# Mutating a minibinder against a Thioclava DUF6455 protein

The target is a DUF6455 domain-containing protein from Thioclava.

Target sequence: MCAAKNLNRHAAMMNRMAQLMGADLSAEMAQGRLSGEGWKDALIRCTECTDPEACVVWLSERDPAQAPAEAPPSYCENRLMMSRLREAARARTEGVE

Starting binder: GEYKEEYKEEIDKLAKMLAKAYGESEEEVKKFLEDNIDEIVKTMKKNGVSTEFLETITIALFQKYVNGTGEFGENAVEELFKLL

Modelled complex:
């Protein structure tokens, strides 16, 4: 099933998605907001994605350095995690704590 | 070890971040990272994991170490990578 899945590719896609939500996954982990088990579970979910080619296109259309995306794509297996990251980043830029 | 120098900047960054997050000495965390970086990188390469994820993997292993859920070592590193 997933023995030959490209884990490196999906880990990179997941990191890029988080960047587009305004977050740095390693920083979230270092601050204790995302456990190593949570990261591994998220990676596994990402490898189960049915639309990886659509995700690559979606990611390639955006530049995290310019502005965060408004939301993750609806097909993202990690859309809950990514939406939470986006909401946290939005709160930081709006000054609402 | 040869990777201590190659990843010196990553080790310094991680030591600061993890020491602050866990209330530990930056120097003790740095020693932990320096003592283990070769095993981490070697195991990542053995399992085909790109070293661009070194920071993520190292944080995950450090969390296991400080939580007392296992000793840091080759077996713990390999167990993490079996799922990657």
């Amino acid at each position: 099933m997933c023995a030959a899945k490209n884990l490196n590719r999906h880990a990179a896609m997941m990191n890029r998605m988080a960047q587009l939500m305004g977050a740095d996954l390693s920083a979230e982990m270092a601050q204790g907001r995302l456990s190593g088990e949570g990261w591994k579970d998220a990676l596994i979910r990402c490898t189960e994605c049915t639309d990886p080619e659509a995700c690559v296109v979606w990611l390639s259309e955006r530049d995290p350095a310019q502005a965060p995306a408004e939301a993750p794509p609806s097909y993202c297996e990690n859309r809950l995690m990514m939406s939470r990251l986006r909401e946290a980043a939005r709160a930081r830029t709006e000054g609402v704590e | 070890g040869e990777y201590k120098e190659e990843y010196k900047e990553e080790i310094d960054k991680l030591a600061k971040m993890l020491a602050k997050a866990y209330g530990e000495s930056e120097e003790e965390v740095k020693k932990f990272l320096e003592d283990n970086i070769d095993e981490i990188v070697k195991t990542m390469k053995k399992n085909g994991v790109s070293t661009e994820f070194l920071e993520t993997i190292t944080i995950a292993l450090f969390q296991k170490y400080v939580n007392g859920t296992g000793e840091f070592g080759e077996n713990a590193v390999e167990e993490l990578f079996k799922l990657l």

All structures and outcomes here are computed rather than measured, and may be mistaken.

## Round 1: E39I/L80F/L83E

Q: What does E39I/L80F/L83E do to the starting binder?

A: It is predicted to stabilize the complex and becomes the working design. On binder helix 4, Phe80 keeps leucine's contact with target Lys40 and adds target Trp39. Glu83 gains a salt bridge to that lysine, despite nearby target Glu37. Ile39 makes no lasting contact.

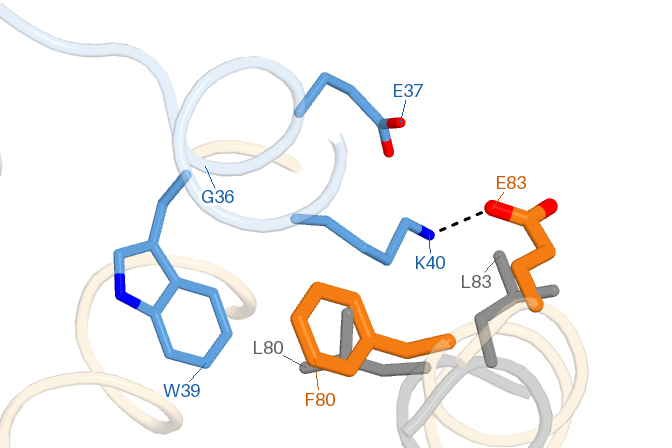
L83E and L80F beside target Glu37, Trp39 and Lys40, with old side chains gray, new ones orange and target residues blue. The close-ups each come from a single predicted structure, whose polar contacts are dashed; the text goes by what most predictions agree on, which may be fewer bonds.

## Round 2: N47Q/F53Y/E55L

Q: How does N47Q/F53Y/E55L fare?

A: It is predicted to destabilize the complex and is dropped. Loop residue Tyr53 hydrogen-bonds to the target's Ala12 backbone but loses phenylalanine's packing against Asn8. Leu55 gives up target Ser26, while Gln47 stays peripheral.

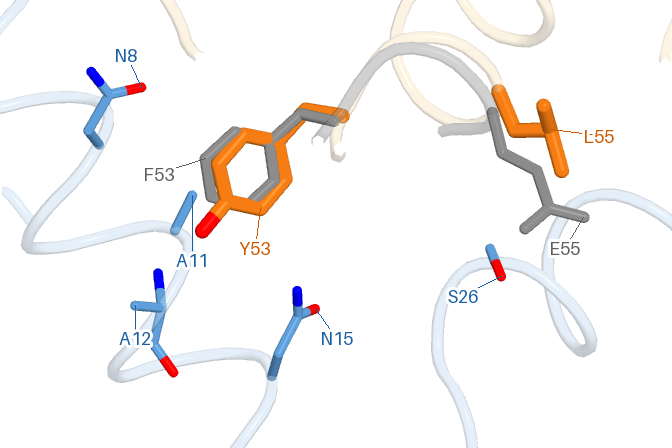
F53Y and E55L with target Asn8, Ala11, Ala12 and Ser26.

## Round 3: A21L/V49N/F80H

Q: What follows from A21L/V49N/F80H?

A: Strong destabilization is predicted, so the working design stands. No reliable bound structure emerges, though the more polar His80 may suit target Trp39 less than phenylalanine does.

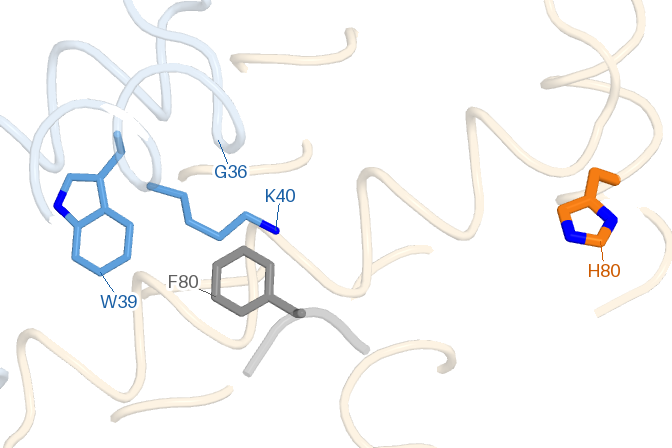
F80H overlaid on the earlier pose, near target Trp39 and Lys40.

## Round 4: I59R/A60R/L84E

Q: Does I59R/A60R/L84E help or hurt?

A: It is predicted to destabilize the complex greatly and is discarded. The binder's placement is uncertain, but charges replace three nonpolar side chains that lay against target Met29, Gly36 and Lys40, plausibly making burial costly.

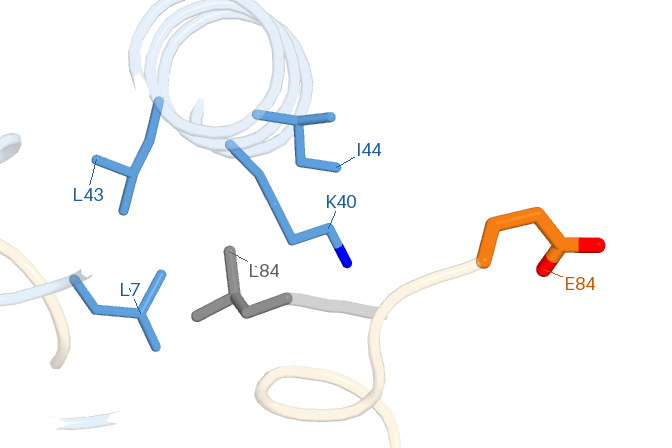
L84E overlaid on the earlier pose, near target Leu7, Lys40, Leu43 and Ile44.

## Round 5: Y22F/I59E/E83R

Q: What about Y22F/I59E/E83R?

A: This set is predicted to destabilize the complex sharply and is dropped. On helix 3, Glu59 hydrogen-bonds to target Ser26 but abandons Met29 and Ala30. Arg83 pairs with target Glu37 and Asp41 while facing the like-charged Lys40. Phe22 meets target Ala30 as binder Met17 and Leu18 leave it. Lost nonpolar packing may outweigh the polar gains.

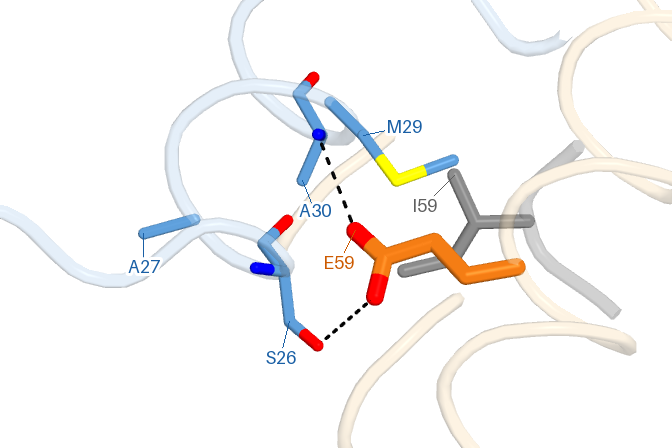
I59E with target Ser26, Met29 and Ala30.

## Round 6: S25D/Q63N/K64M

Q: How does S25D/Q63N/K64M compare?

A: It is predicted to stabilize the complex and is carried forward. The shorter Asn63 retains only the Gly36 hydrogen bond among glutamine's bonds to the target backbone. Met64 trades a salt bridge with target Glu37 for packing against Gly36 and Glu37, suggesting that close fit matters here. Asp25 lies off the interface.

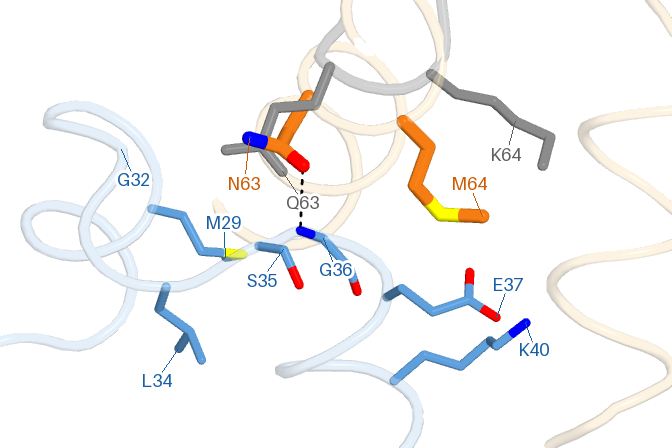
Q63N and K64M with target Ser35, Gly36 and Glu37.

## Round 7: F53D/F80L/E83L

Q: What happens with F53D/F80L/E83L?

A: Marked destabilization is predicted, and nothing is kept. The bound arrangement is unclear, but the mutations remove two interface rings and the acid that paired with target Lys40.

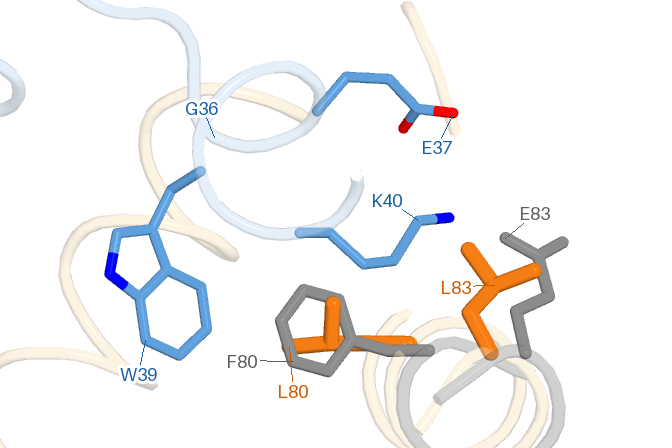
E83L and F80L overlaid on the earlier pose, near target Trp39 and Lys40.

## Round 8: G48A/F53I/E83D

Q: Where does G48A/F53I/E83D lead?

A: It is predicted to destabilize the complex strongly and is set aside. Asp83 preserves the salt bridge to target Lys40, so suspicion falls on the binder's loop. Ala48 loses glycine's backbone hydrogen bond to target Asn8, and Ile53 reaches only target Ala11.

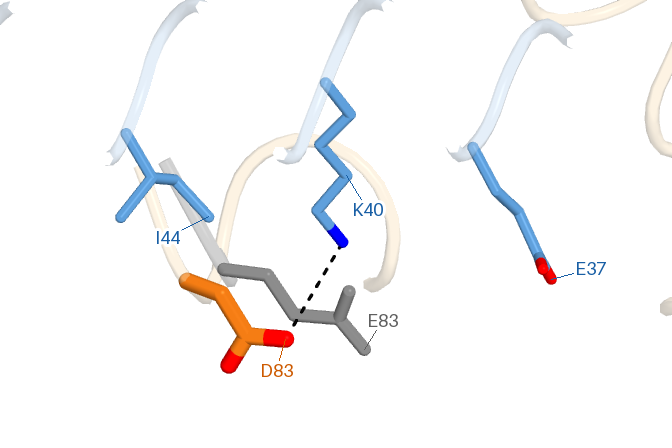
E83D with target Glu37, Lys40 and Ile44.

## Round 9: I57L/I59A

Q: What does I57L/I59A change?

A: The pair is predicted to destabilize the complex substantially and is dropped. Leu57 still meets target Trp39, but Ala59 no longer reaches target Ala30. Alanine may underfill this site, although leucine's different branching could also matter.

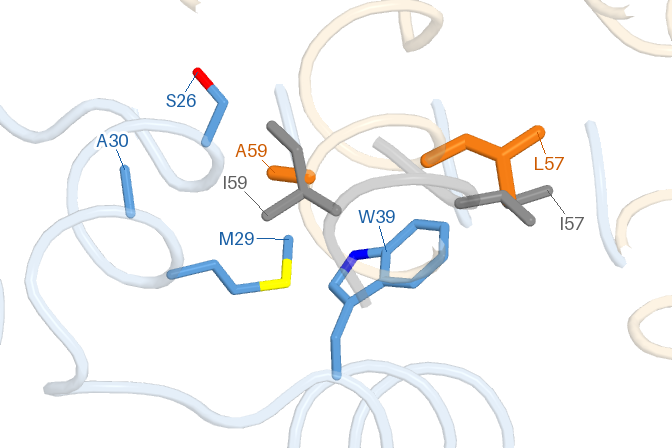
I59A and I57L with target Ser26, Met29, Ala30 and Trp39.

## Round 10: E24K/K82D

Q: Does E24K/K82D help or hurt?

A: It is predicted to stabilize the complex and joins the working design. Neither position touches the target consistently, before or after. Binder Leu18 and Leu84 gain contacts with target Ala30 and Ile44, respectively, but how the charge reversals help is unexplained.

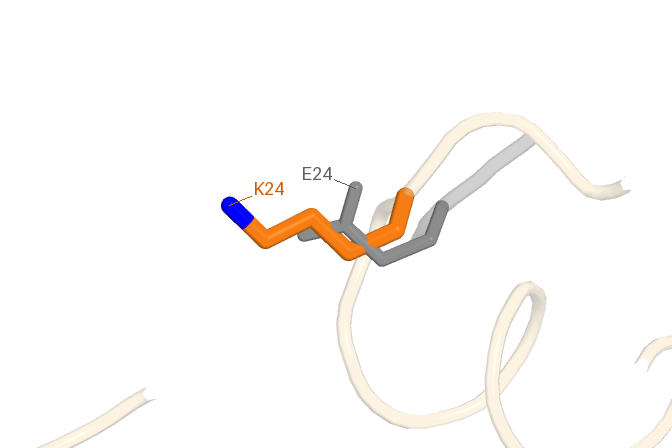
E24K, with no target residue near enough to draw.

## Round 11: M17Y/Y22V/A60V

Q: How does M17Y/Y22V/A60V fare?

A: It is predicted to destabilize the complex greatly and is discarded. On helix 1, Tyr17 gains a hydrogen bond to the target's Ala27 backbone, while Val22 loses tyrosine's bond to target Met29. Val60 adds target Trp39, yet binder Leu18 and Ile59 leave target Ala30, suggesting a disturbed fit.

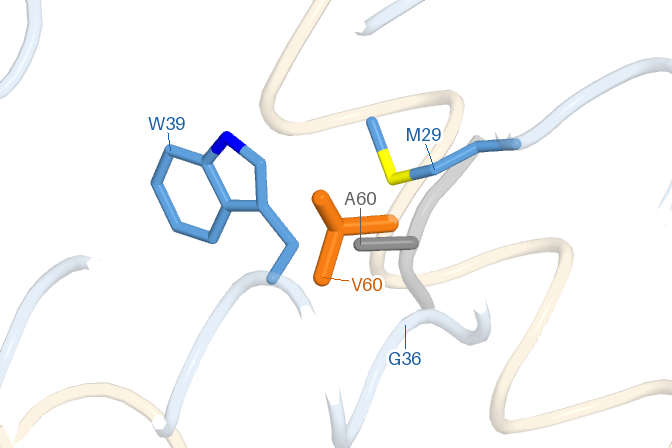
A60V with target Met29, Gly36 and Trp39.

## Round 12: S50R/T56E/E83M

Q: What comes of S50R/T56E/E83M?

A: A large destabilization is predicted, leaving the working design unchanged. Arg50 keeps its backbone bond to target Asn8. Glu56 exchanges packing against target Ser26 for a hydrogen bond to Asn15, and Met83 forfeits the salt bridge. That loss, or the charge placed beside target Trp39, may be responsible.

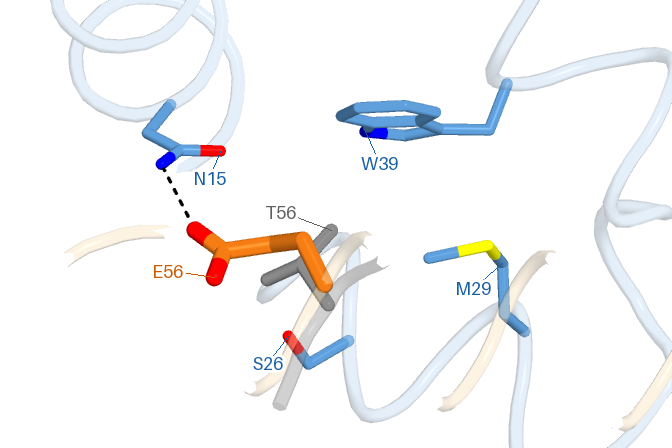
T56E with target Asn15, Ser26 and Trp39.

## Round 13: G48S/V49Y/L84M

Q: What about G48S/V49Y/L84M?

A: This set is predicted to destabilize the complex severely and is dropped. Without a dependable structure, the cause stays open. Binder Val49 and Leu84 both rested against target Leu7, where tyrosine might be too bulky.

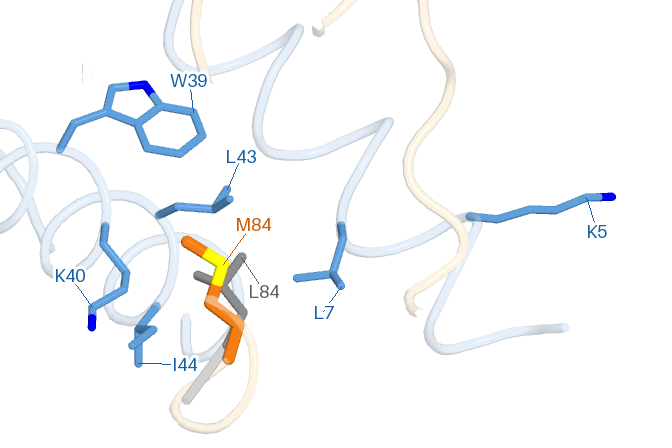
L84M with target Leu7, Leu43 and Ile44.

## Round 14: F53S/N63V/L84M

Q: How does F53S/N63V/L84M compare?

A: It is predicted to destabilize the complex strongly and is not kept. Its contacts cannot be assigned reliably. Ser53 lacks the ring that covered target Asn8, Ala11 and Ala12, and the Val63 side chain cannot hydrogen-bond to target Gly36.

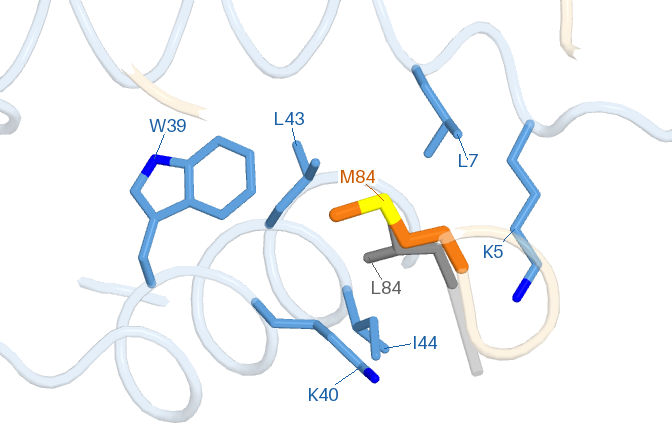
L84M with target Lys5, Leu7 and Lys40.

## Round 15: F53Y/A60T

Q: What follows from F53Y/A60T?

A: Sharp destabilization is predicted, and the pair is discarded. No convincing binding mode appears. Both mutations add hydroxyls where nonpolar side chains met the target, which may leave too little room or bury unpaired polar groups.

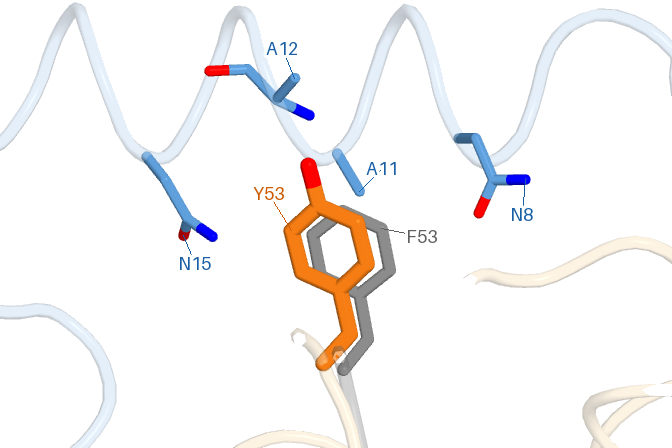
F53Y with target Asn8, Ala11, Ala12 and Asn15.

## Round 16: F53L/N63Y/E83P

Q: What happens with F53L/N63Y/E83P?

A: It is predicted to destabilize the complex markedly and is dropped. Leu53 holds only target Ala11, and Tyr63 loses the bond to target Gly36. Pro83 gains a backbone bond to target Lys5 but sacrifices the salt bridge and may distort helix 4.

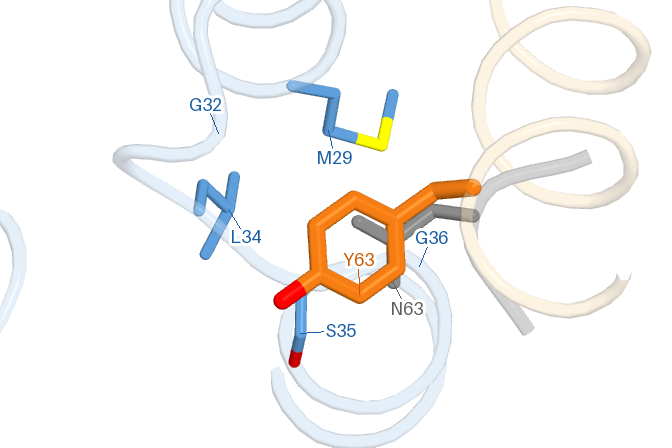
N63Y with target Gly32, Ser35 and Gly36.

## Round 17: M17V/L18Q/F80W

Q: Where does M17V/L18Q/F80W lead?

A: It is predicted to destabilize the complex greatly, so the working design stays. Trp80 still lies against target Trp39 and Lys40. Binder Val17, Gln18 and Ile59 all lose target Ala30, which seems the likelier cause.

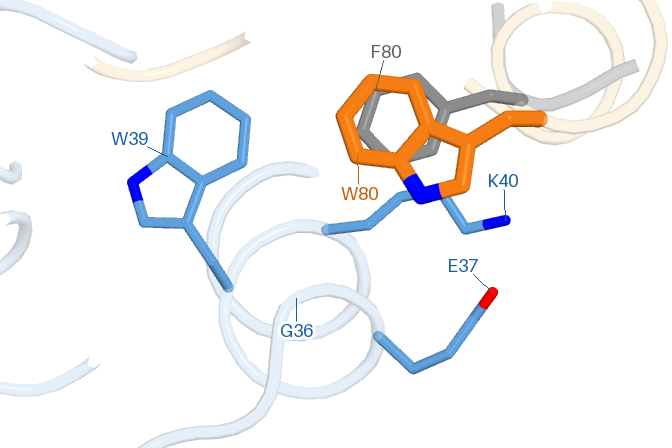
F80W with target Trp39 and Lys40.

## The resulting design

The best design combines E39I/L80F/L83E, S25D/Q63N/K64M and E24K/K82D, which together are predicted to stabilize the complex greatly relative to the start.

Final binder: GEYKEEYKEEIDKLAKMLAKAYGKDEEEVKKFLEDNIDIIVKTMKKNGVSTEFLETITIALFNMYVNGTGEFGENAVEEFFDEL

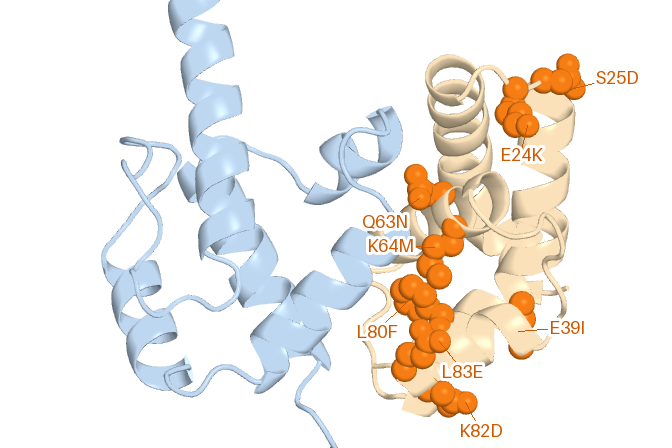
The final complex, with the target pale blue, the binder pale orange and mutated side chains as orange spheres.

## What this target wants

The predictions favor nonpolar packing supported by selected polar bonds, although mutations always come in groups here, so each preference is an inference.

In the binder's central loop, they favor Phe53 across target Asn8, Ala11 and Ala12, with the Gly48 and Ser50 backbones bonding to Asn8. Every set replacing Phe53 is predicted to destabilize the complex.

Around target Met29 and Ala30, they favor sizeable hydrophobic or aromatic binder residues: Met17, Leu18, Tyr22 and Ile59. Target Gly36 suits the binder's small Ala60, hydrogen-bonding Asn63 and flexible Met64, while target Trp39 suits uncharged Thr56, Ile57 and aromatic Phe80. At the binder's end, they favor an acid at position 83 for target Lys40, and Leu84 against target Leu7, Leu43 and Ile44.

The predictions argue against putting charges at binder positions 56, 59 or 60, shrinking the side chains around target Ala30, or giving up established packing merely to gain a hydrogen bond.